Engineer: The target is the archaeal signal recognition particle 19 kDa protein: MIPKSEGKVVVWPVYFDSRLPRSLGRKVPKSLAVENPRADEIAEVARELGLEPEIVRGKHYPSVWWEEYGGYVLVKKVAGKYQLLKLIAEKLVEKRRRSRE

The starting antibody Fv, numbered sequentially along each chain, is: VH: QVQLQQSGAELVRPGTSVKVSCKASGYTFTFFNIQWIKQRPGQGLEWIGVIKLLDDDSDYNANFKGKATLTADKSSSIVYMQLSSLTSDDSAVYFCARISPASPWSFGYWGQGTTLTVSS VL: DVVMTQTPLSLPVSLGDQASISCSSSQSLLNSDGDNILHWYLQKPGQSPKLLIYKASNRDSGVPDRFSGSGSGTYFTLKISRVEAEDLGVYFCSQSLEDPFTFGGGTKLEIK

Predicted structure:
């Protein structure tokens, strides 16, 4: 929970998890989600987007604390939170699709 | 120990609004989402929506958009549900509920319920 | 919305009988991890629902072993091997895999 005045946004991997309903933490539509997202993947995507990511390890999203995602990612606040999540999600889906090919 | 303590029964007139509360204790308030469920006599259970306290966000069943509004006072660990433009169809028992880490995906904790009666 | 259908609506029993309640869903409740995201609750008169079984077959803490859940995909069963007076009430199945969360219509377990 980093204050917005510090210029960072908290990005939890659960926001992108297609296995979960929005009520348990997913924030993007299933079409922009992937199965079992990892904090490391999100950080890689954020880095490619120039968002200066920082992983905070050993943390669990409380509503689904039984899920292990590898922590959460702090990213530079260059836009509104949902716009940032959408950018990250689109890149993550693209990355996952290429890995399957 | 986790407790969800709801406000008492309400008797209100049609066309008004009511605000019911759910006070949480025994855990870190912002760490778990609070769900709301409606039960009309003989009509089973209907999910109203969720307030996601860690994210300052709410999601609603389409059937309750415009009817229910979920808010919270984090300093007192209370979630509120406001119901607007009340009609007899809103007469029901309303529950707040939370997931339990020991029973993933399910509601392991429930408030005692708040009975709302809308009567002219 | 995922539609949950319970049968029967009413289940009269004698104490000591076995009881069986069915729940079906309009779509599969099997998630990508192989778990069935289907739960059973008991509501006694004047009380809030109480969790009995989560993820189809797992008993919640403190629930007697005479309760068992089974099933997968779209069809699920709750069985009570020997009904006791404390088991009477209304049973609901519920899914939490998809928004909005939905409940079955309930099954009233009552004395003949």
């Amino acid at each position: 929970m980093i204050p917005k005045s510090e210029g960072k946004v908290v990005v939890w991997p659960v926001y992108f998890d297609s296995r979960l309903p929005r009520s348990l933490g997913r924030k993007v539509p299933k079409s922009l989600a992937v199965e079992n997202p990892r904090a490391d993947e999100i950080a890689e995507v954020a880095r490619e987007l120039g968002l200066e990511p920082e992983i905070v390890r050993g943390k669990h999203y409380p509503s689904v604390w039984w899920e292990e995602y590898g922590g959460y990612v702090l990213v530079k606040k260059v836009a509104g939170k949902y716009q940032l999540l959408k950018l990250i999600a689109e890149k993550l889906v693209e990355k996952r699709r290429r890995s399957r090919e | 120990q986790v407790q969800l303590q709801q406000s008492g029964a309400e008797l209100v007139r049609p066309g008004t609004s009511v605000k019911v509360s759910c006070k949480a204790s025994g855990y870190t308030f912002t760490f778990f989402n609070i769900q709301w469920i409606k039960q009309r006599p003989g009509q089973g259970l209907e999910w109203i929506g969720v307030i996601k306290l860690l994210d300052d966000d709410s999601d609603y069943n389409a059937n309750f958009k415009g009817k229910a509004t979920l808010t919270a006072d984090k300093s007192s660990s209370i979630v509120y549900m406001q119901l607007s433009s009340l009609t007899s169809d809103d007469s029901a028992v309303y529950f707040c509920a939370r997931i339990s880490p020991a029973s993933p995906w399910s509601f392991g904790y429930w408030g005692q319920g708040t009975t709302l009666t809308v009567s002219s | 919305d995922v539609v949950m259908t319970q049968t029967p609506l009413s289940l009269p029993v004698s104490l000591g009988d076995q009881a069986s309640i069915s729940c079906s869903s309009s779509q599969s409740l099997l998630n990508s991890d192989g778990d069935n995201i289907l739960h059973w609750y008991l509501q006694k008169p004047g009380q809030s629902p109480k969790l009995l079984i989560y993820k189809a077959s797992n008993r919640d803490s403190g629930v007697p072993d005479r309760f068992s859940g089974s099933g997968s995909g779209t069809y699920f069963t709750l069985k009570i091997s020997r009904v006791e007076a404390e088991d009477l009430g209304v049973y609901f199945c519920s899914q939490s895999l998809e928004d909005p969360f939905t409940f079955g219509g309930g099954t009233k377990l009552e004395i003949k």

Analyst: All structures and binding outcomes here are computed predictions, not measurements.

Engineer: The first trial pairs heavy D55→Y in CDR-H2 with heavy P104→L in CDR-H3. What do the original residues touch?

Analyst: Heavy D55 hydrogen-bonds to target Y15 and Y61 and lies against K27, while heavy P104 rests on target W66. The pair is predicted to bind far worse, and the complex cannot be modelled reliably. Lost hydrogen bonds or an altered loop could be responsible, but the effects cannot be separated.

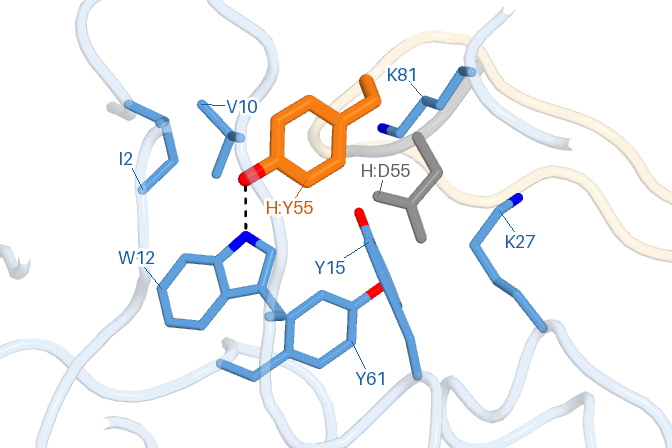
Heavy D55→Y near target Y15, K27 and Y61, with the old side chain gray, the new one orange and target residues blue. Throughout, dashed lines are the polar contacts of just the one model drawn; the text follows the consensus of the predictions, so the two can differ.

Engineer: What about light D33→T, in CDR-L1?

Analyst: The aspartate forms a salt bridge with target R19 but also sits near the like-charged E67. Predicted binding is about the same. Threonine only grazes R19, so losing the attraction may be offset by losing the repulsion.

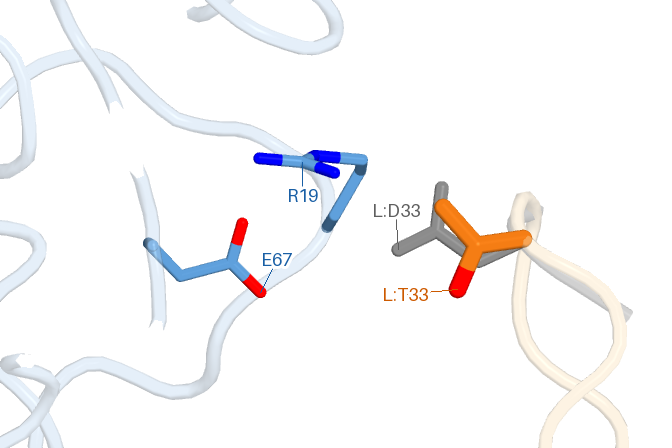
Light D33→T beside target R19 and E67.

Engineer: How does heavy W105→F fare in CDR-H3?

Analyst: The tryptophan covers a hydrophobic patch of target L20, P21, L24 and W66. The variant performs on a par with the parent sequence in silico. Phenylalanine keeps these contacts except P21, suggesting that a smaller aromatic ring is enough.

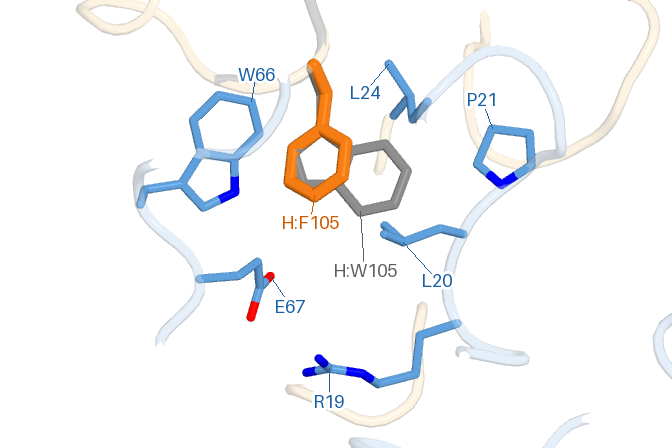
Heavy W105→F among target L20, P21, L24 and W66.

Engineer: What happens with heavy K52→F, in CDR-H2, together with light D33→N?

Analyst: Heavy K52 hydrogen-bonds to the backbone of target R22, close to the positive K27, and light D33 pairs with target R19. The combination outperforms in silico and becomes the parent sequence. Heavy F52 settles against target S23, while light N33 just brushes R19 and E67. Removing like-charge repulsion at both sites may help, though neither substitution can be credited alone.

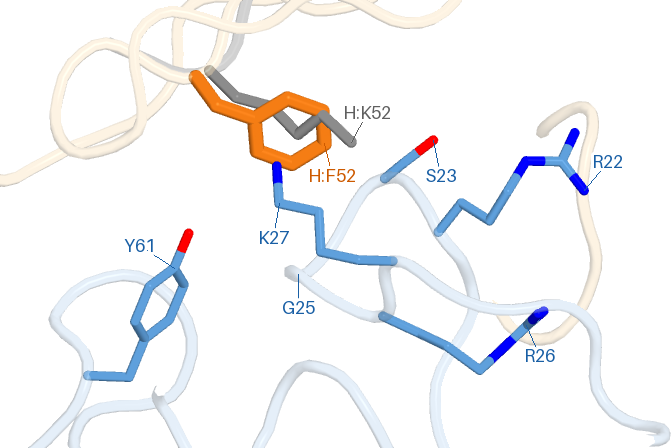
Heavy K52→F near target R22, S23, G25 and K27.

Engineer: And heavy V50→T, in the same heavy loop?

Analyst: The valine sits against target S23. This substitution leaves predicted binding essentially unchanged. Threonine makes only faint contact with S23, and heavy L54 picks up target I2. The similarly sized but more polar side chain seems to offer no advantage.

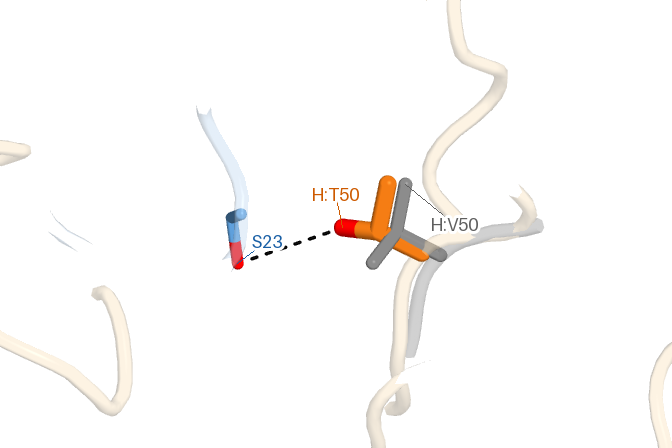
Heavy V50→T next to target S23.

Engineer: What does heavy P104→I do by itself?

Analyst: It replaces the proline lying against target W66, and is predicted to weaken binding sharply. No dependable binding arrangement emerges. Isoleucine is also hydrophobic, so I infer that proline's compact ring or its restraint on the CDR-H3 backbone matters.

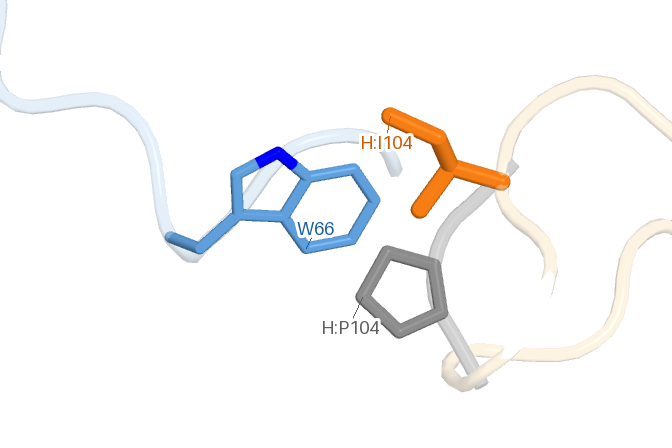
Heavy P104→I beside target W66.

Engineer: How about light D99→T, in CDR-L3?

Analyst: This aspartate nestles against target P21 and R22, hydrogen-bonds to the R22 and S23 backbone and the S23 side chain, and forms a salt bridge with R26. The variant underperforms badly in silico, and its placement on the target is uncertain. A neutral threonine probably cannot sustain a network built around a carboxylate.

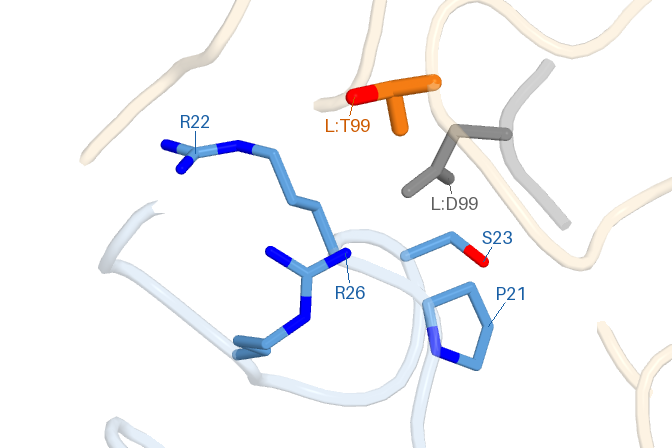
Light D99→T near target P21, R22, S23 and R26.

Engineer: Suppose heavy F52→D and heavy P104→W come together.

Analyst: In the parent sequence, heavy F52 contacts target S23 and heavy P104 contacts target W66. This variant is predicted to bind much worse, with no trustworthy model of the complex. Losing the proline is a plausible cause, given the isoleucine result, but this trial cannot apportion the effect.

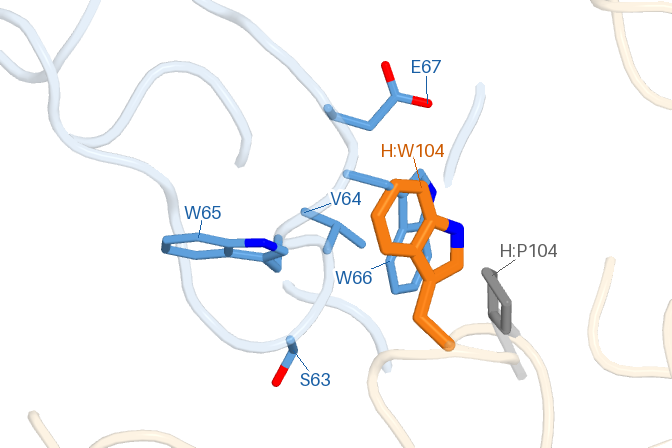
Heavy P104→W near target W65 and W66, with the variant laid onto the earlier design's pose.

Engineer: Then what about heavy F52→D alone?

Analyst: It removes the ring from beside target S23, and is predicted to weaken binding, though less severely than the pair. The aspartate gains a salt bridge with target K27 and a hydrogen bond to Y61. Nearby, heavy N33 trades its bond to target S63 for one to the S23 backbone, which heavy Q35 also reaches. Position 52 may favor nonpolar packing over either charge, since shielding a charge from water can cost more than its new bonds repay.

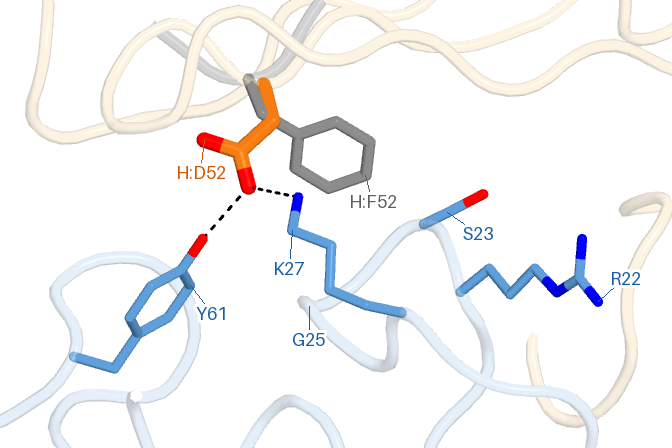
Heavy F52→D near target S23, K27 and Y61.

Engineer: Does heavy W105→F behave differently in the current parent sequence?

Analyst: The tryptophan still spans target L20, P21, L24 and W66, and again predicted binding hardly moves. Phenylalanine now retains only L24 and W66, while heavy L54 gains target I2 and heavy N33 loses its bond to S63. L24 and W66 may be the essential part of this patch.

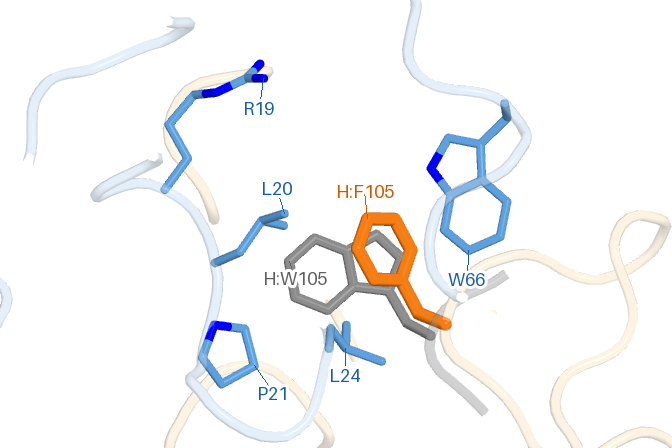
Heavy W105→F among target L20, P21, L24 and W66.

Engineer: What of heavy P101→L, at another CDR-H3 proline?

Analyst: That proline leans on target W65. The variant is predicted to bind about as well as the parent sequence. Leucine keeps the W65 contact, although heavy F32 slips off target P62. A nonpolar side chain appears sufficient here.

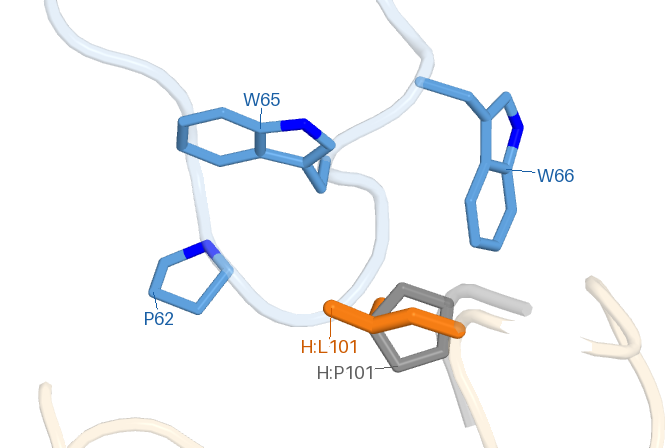
Heavy P101→L near target P62 and W65.

Engineer: What comes of heavy F31→S, in CDR-H1?

Analyst: The phenylalanine lies against target P62. The substitution is predicted to strengthen binding, so it joins the parent sequence. Serine scarcely reaches P62, heavy F32 loses its own P62 contact, and heavy N33 loses its bond to target S63. The contacts do not explain the gain.

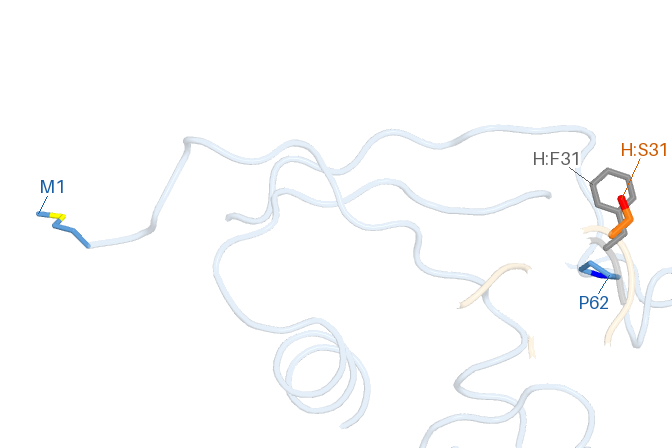
Heavy F31→S near target M1 and P62.

Engineer: What if heavy S31→F is combined with heavy D57→S, in CDR-H2?

Analyst: Heavy S31 skims target P62, and heavy D57 forms a salt bridge with target K27. Together they underperform in silico. Heavy F31 regains P62, heavy N33 bonds to target S63 again, and heavy S57 holds K27 through a hydrogen bond. Undoing the previous gain could account for the decline, so the salt bridge's value remains unclear.

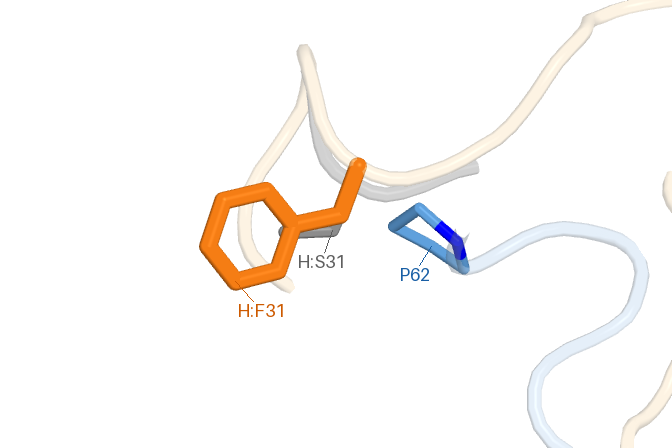
Heavy S31→F beside target P62.

Engineer: How does light F101→D do in CDR-L3?

Analyst: The ring fits against target P21, S23 and L24. Replacing it is predicted to weaken binding greatly. Aspartate hardly meets P21 and S23, and both heavy V50 and light D99 lose interactions with S23. A short, charged side chain probably leaves a gap on this largely nonpolar surface and unsettles its neighbors.

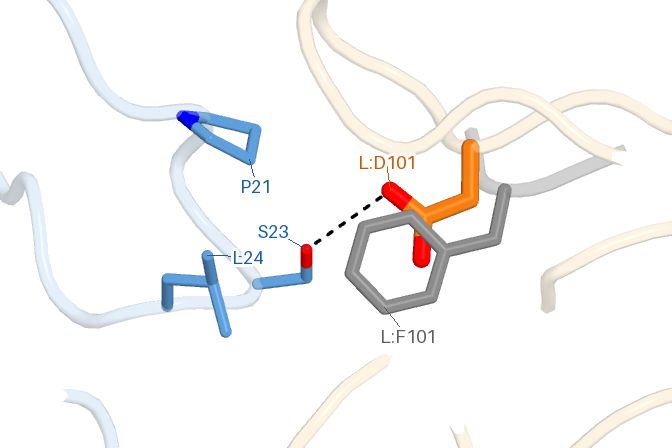
Light F101→D near target P21, S23 and L24.

Engineer: And heavy Q35→Y, at the end of CDR-H1?

Analyst: The glutamine only just reaches target S23. This variant is predicted to bind better and takes over as the parent sequence. Tyrosine presses against S23 and hydrogen-bonds to its backbone. Heavy F32, N33 and I99 also regain contact with target P62, S63 and W66, respectively. The larger side chain likely fills spare room while placing its hydroxyl beside a partner.

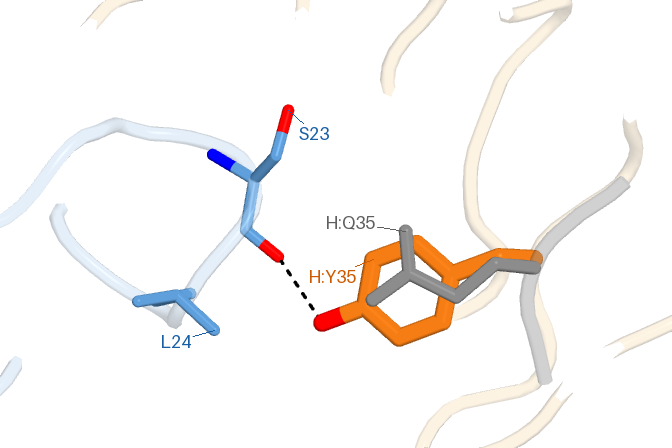
Heavy Q35→Y beside target S23 and L24.

Engineer: With that tyrosine present, what does heavy P104→I do?

Analyst: The proline still rests on target W66, and its replacement again underperforms by a wide margin in silico. Isoleucine does touch W66 this time, but heavy F32 loses target P62 and light F101 loses L24. These distant losses suggest that proline shapes the loop so the whole antibody can seat closely.

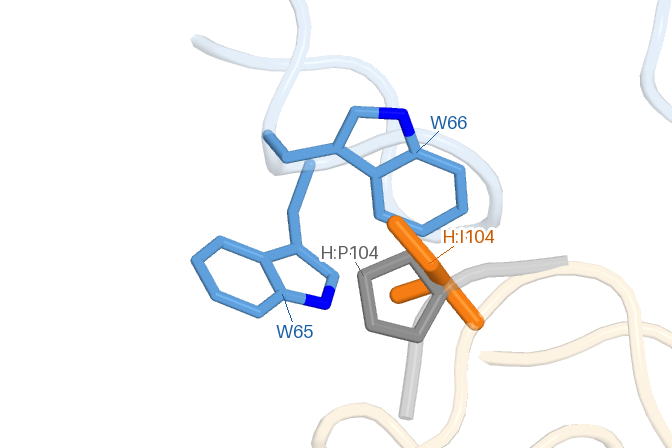
Heavy P104→I near target W65 and W66.

Engineer: Light D99→E keeps the negative charge. How does it compare?

Analyst: The aspartate ties together target P21, R22, S23 and R26. With glutamate, the antibody is predicted to bind far worse. It forms salt bridges with R22 and R26 and keeps the R22 backbone bond, but the hydrogen bonds to S23 disappear and light F101 loses target L24. Taken with the threonine result, this suggests the site needs aspartate's short reach as well as its charge.

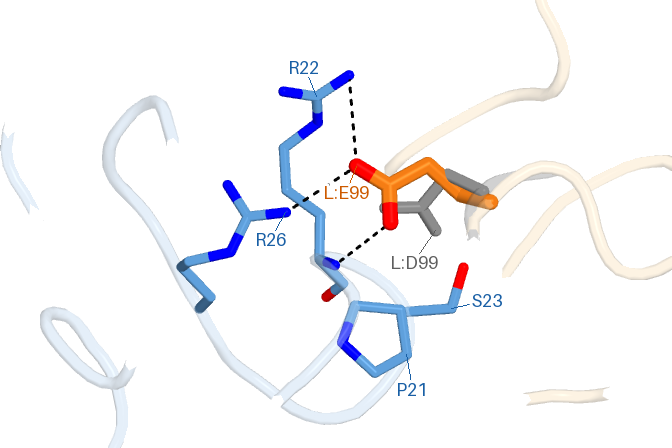
Light D99→E among target P21, R22, S23 and R26.

Engineer: What about light N31→H, in CDR-L1?

Analyst: The asparagine has no consistent contact with the target. The variant roughly matches the parent sequence in silico, so it is not kept. Histidine lies against target R19 and hydrogen-bonds to its backbone, but light S32 loses R19. One contact may simply replace another.

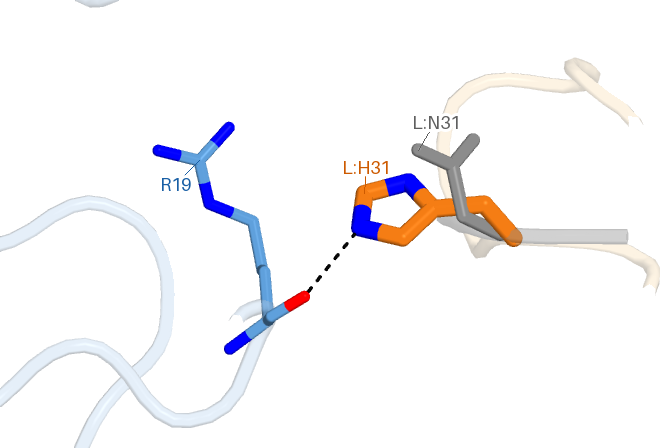
Light N31→H beside target R19.

Engineer: Which design comes out best overall?

Analyst: The one carrying heavy F31→S, Q35→Y and K52→F with light D33→N. It is predicted to bind far better than the starting antibody, and its interface is modelled with confidence.

Its sequence is: VH: QVQLQQSGAELVRPGTSVKVSCKASGYTFTSFNIYWIKQRPGQGLEWIGVIFLLDDDSDYNANFKGKATLTADKSSSIVYMQLSSLTSDDSAVYFCARISPASPWSFGYWGQGTTLTVSS VL: DVVMTQTPLSLPVSLGDQASISCSSSQSLLNSNGDNILHWYLQKPGQSPKLLIYKASNRDSGVPDRFSGSGSGTYFTLKISRVEAEDLGVYFCSQSLEDPFTFGGGTKLEIK

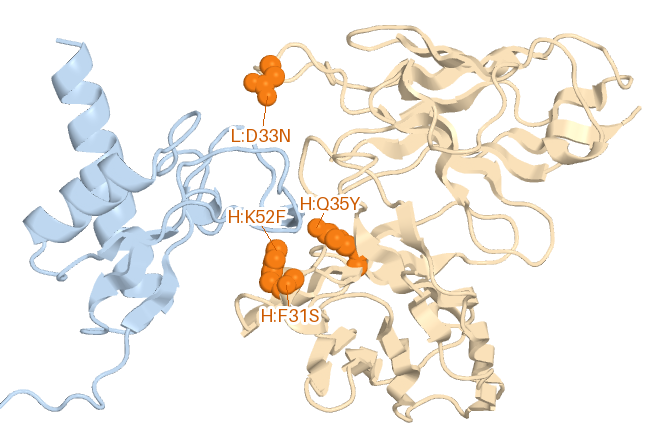
The whole final complex, with the target pale blue, the binder pale orange and side chains that differ from the start as orange spheres.

Engineer: So what does this target want from a binder?

Analyst: The predictions favor a close fit around target P21 to R26. Light 99 calls for aspartate, with its hydrogen bonds to R22 and S23 and salt bridge to R26. Aromatic rings gather around target S23: phenylalanine at light 101 and heavy 52, and tyrosine at heavy 35, which also bonds to the backbone.

At target W66, they favor proline at heavy 104, with tryptophan or phenylalanine at heavy 105 also covering L24. Proline or leucine at heavy 101 suits target W65, and serine is preferred to phenylalanine at heavy 31. Heavy D55, D57 and D59 and light E98 complement target K27, R22 and K30 in the model, though none is tested alone. The light-chain positions facing target R19 appear tolerant.

The changes to avoid, by these predictions, are larger hydrophobic residues at heavy 104, threonine or even glutamate at light 99, and aspartate at light 101 or heavy 52, even where it would add a salt bridge.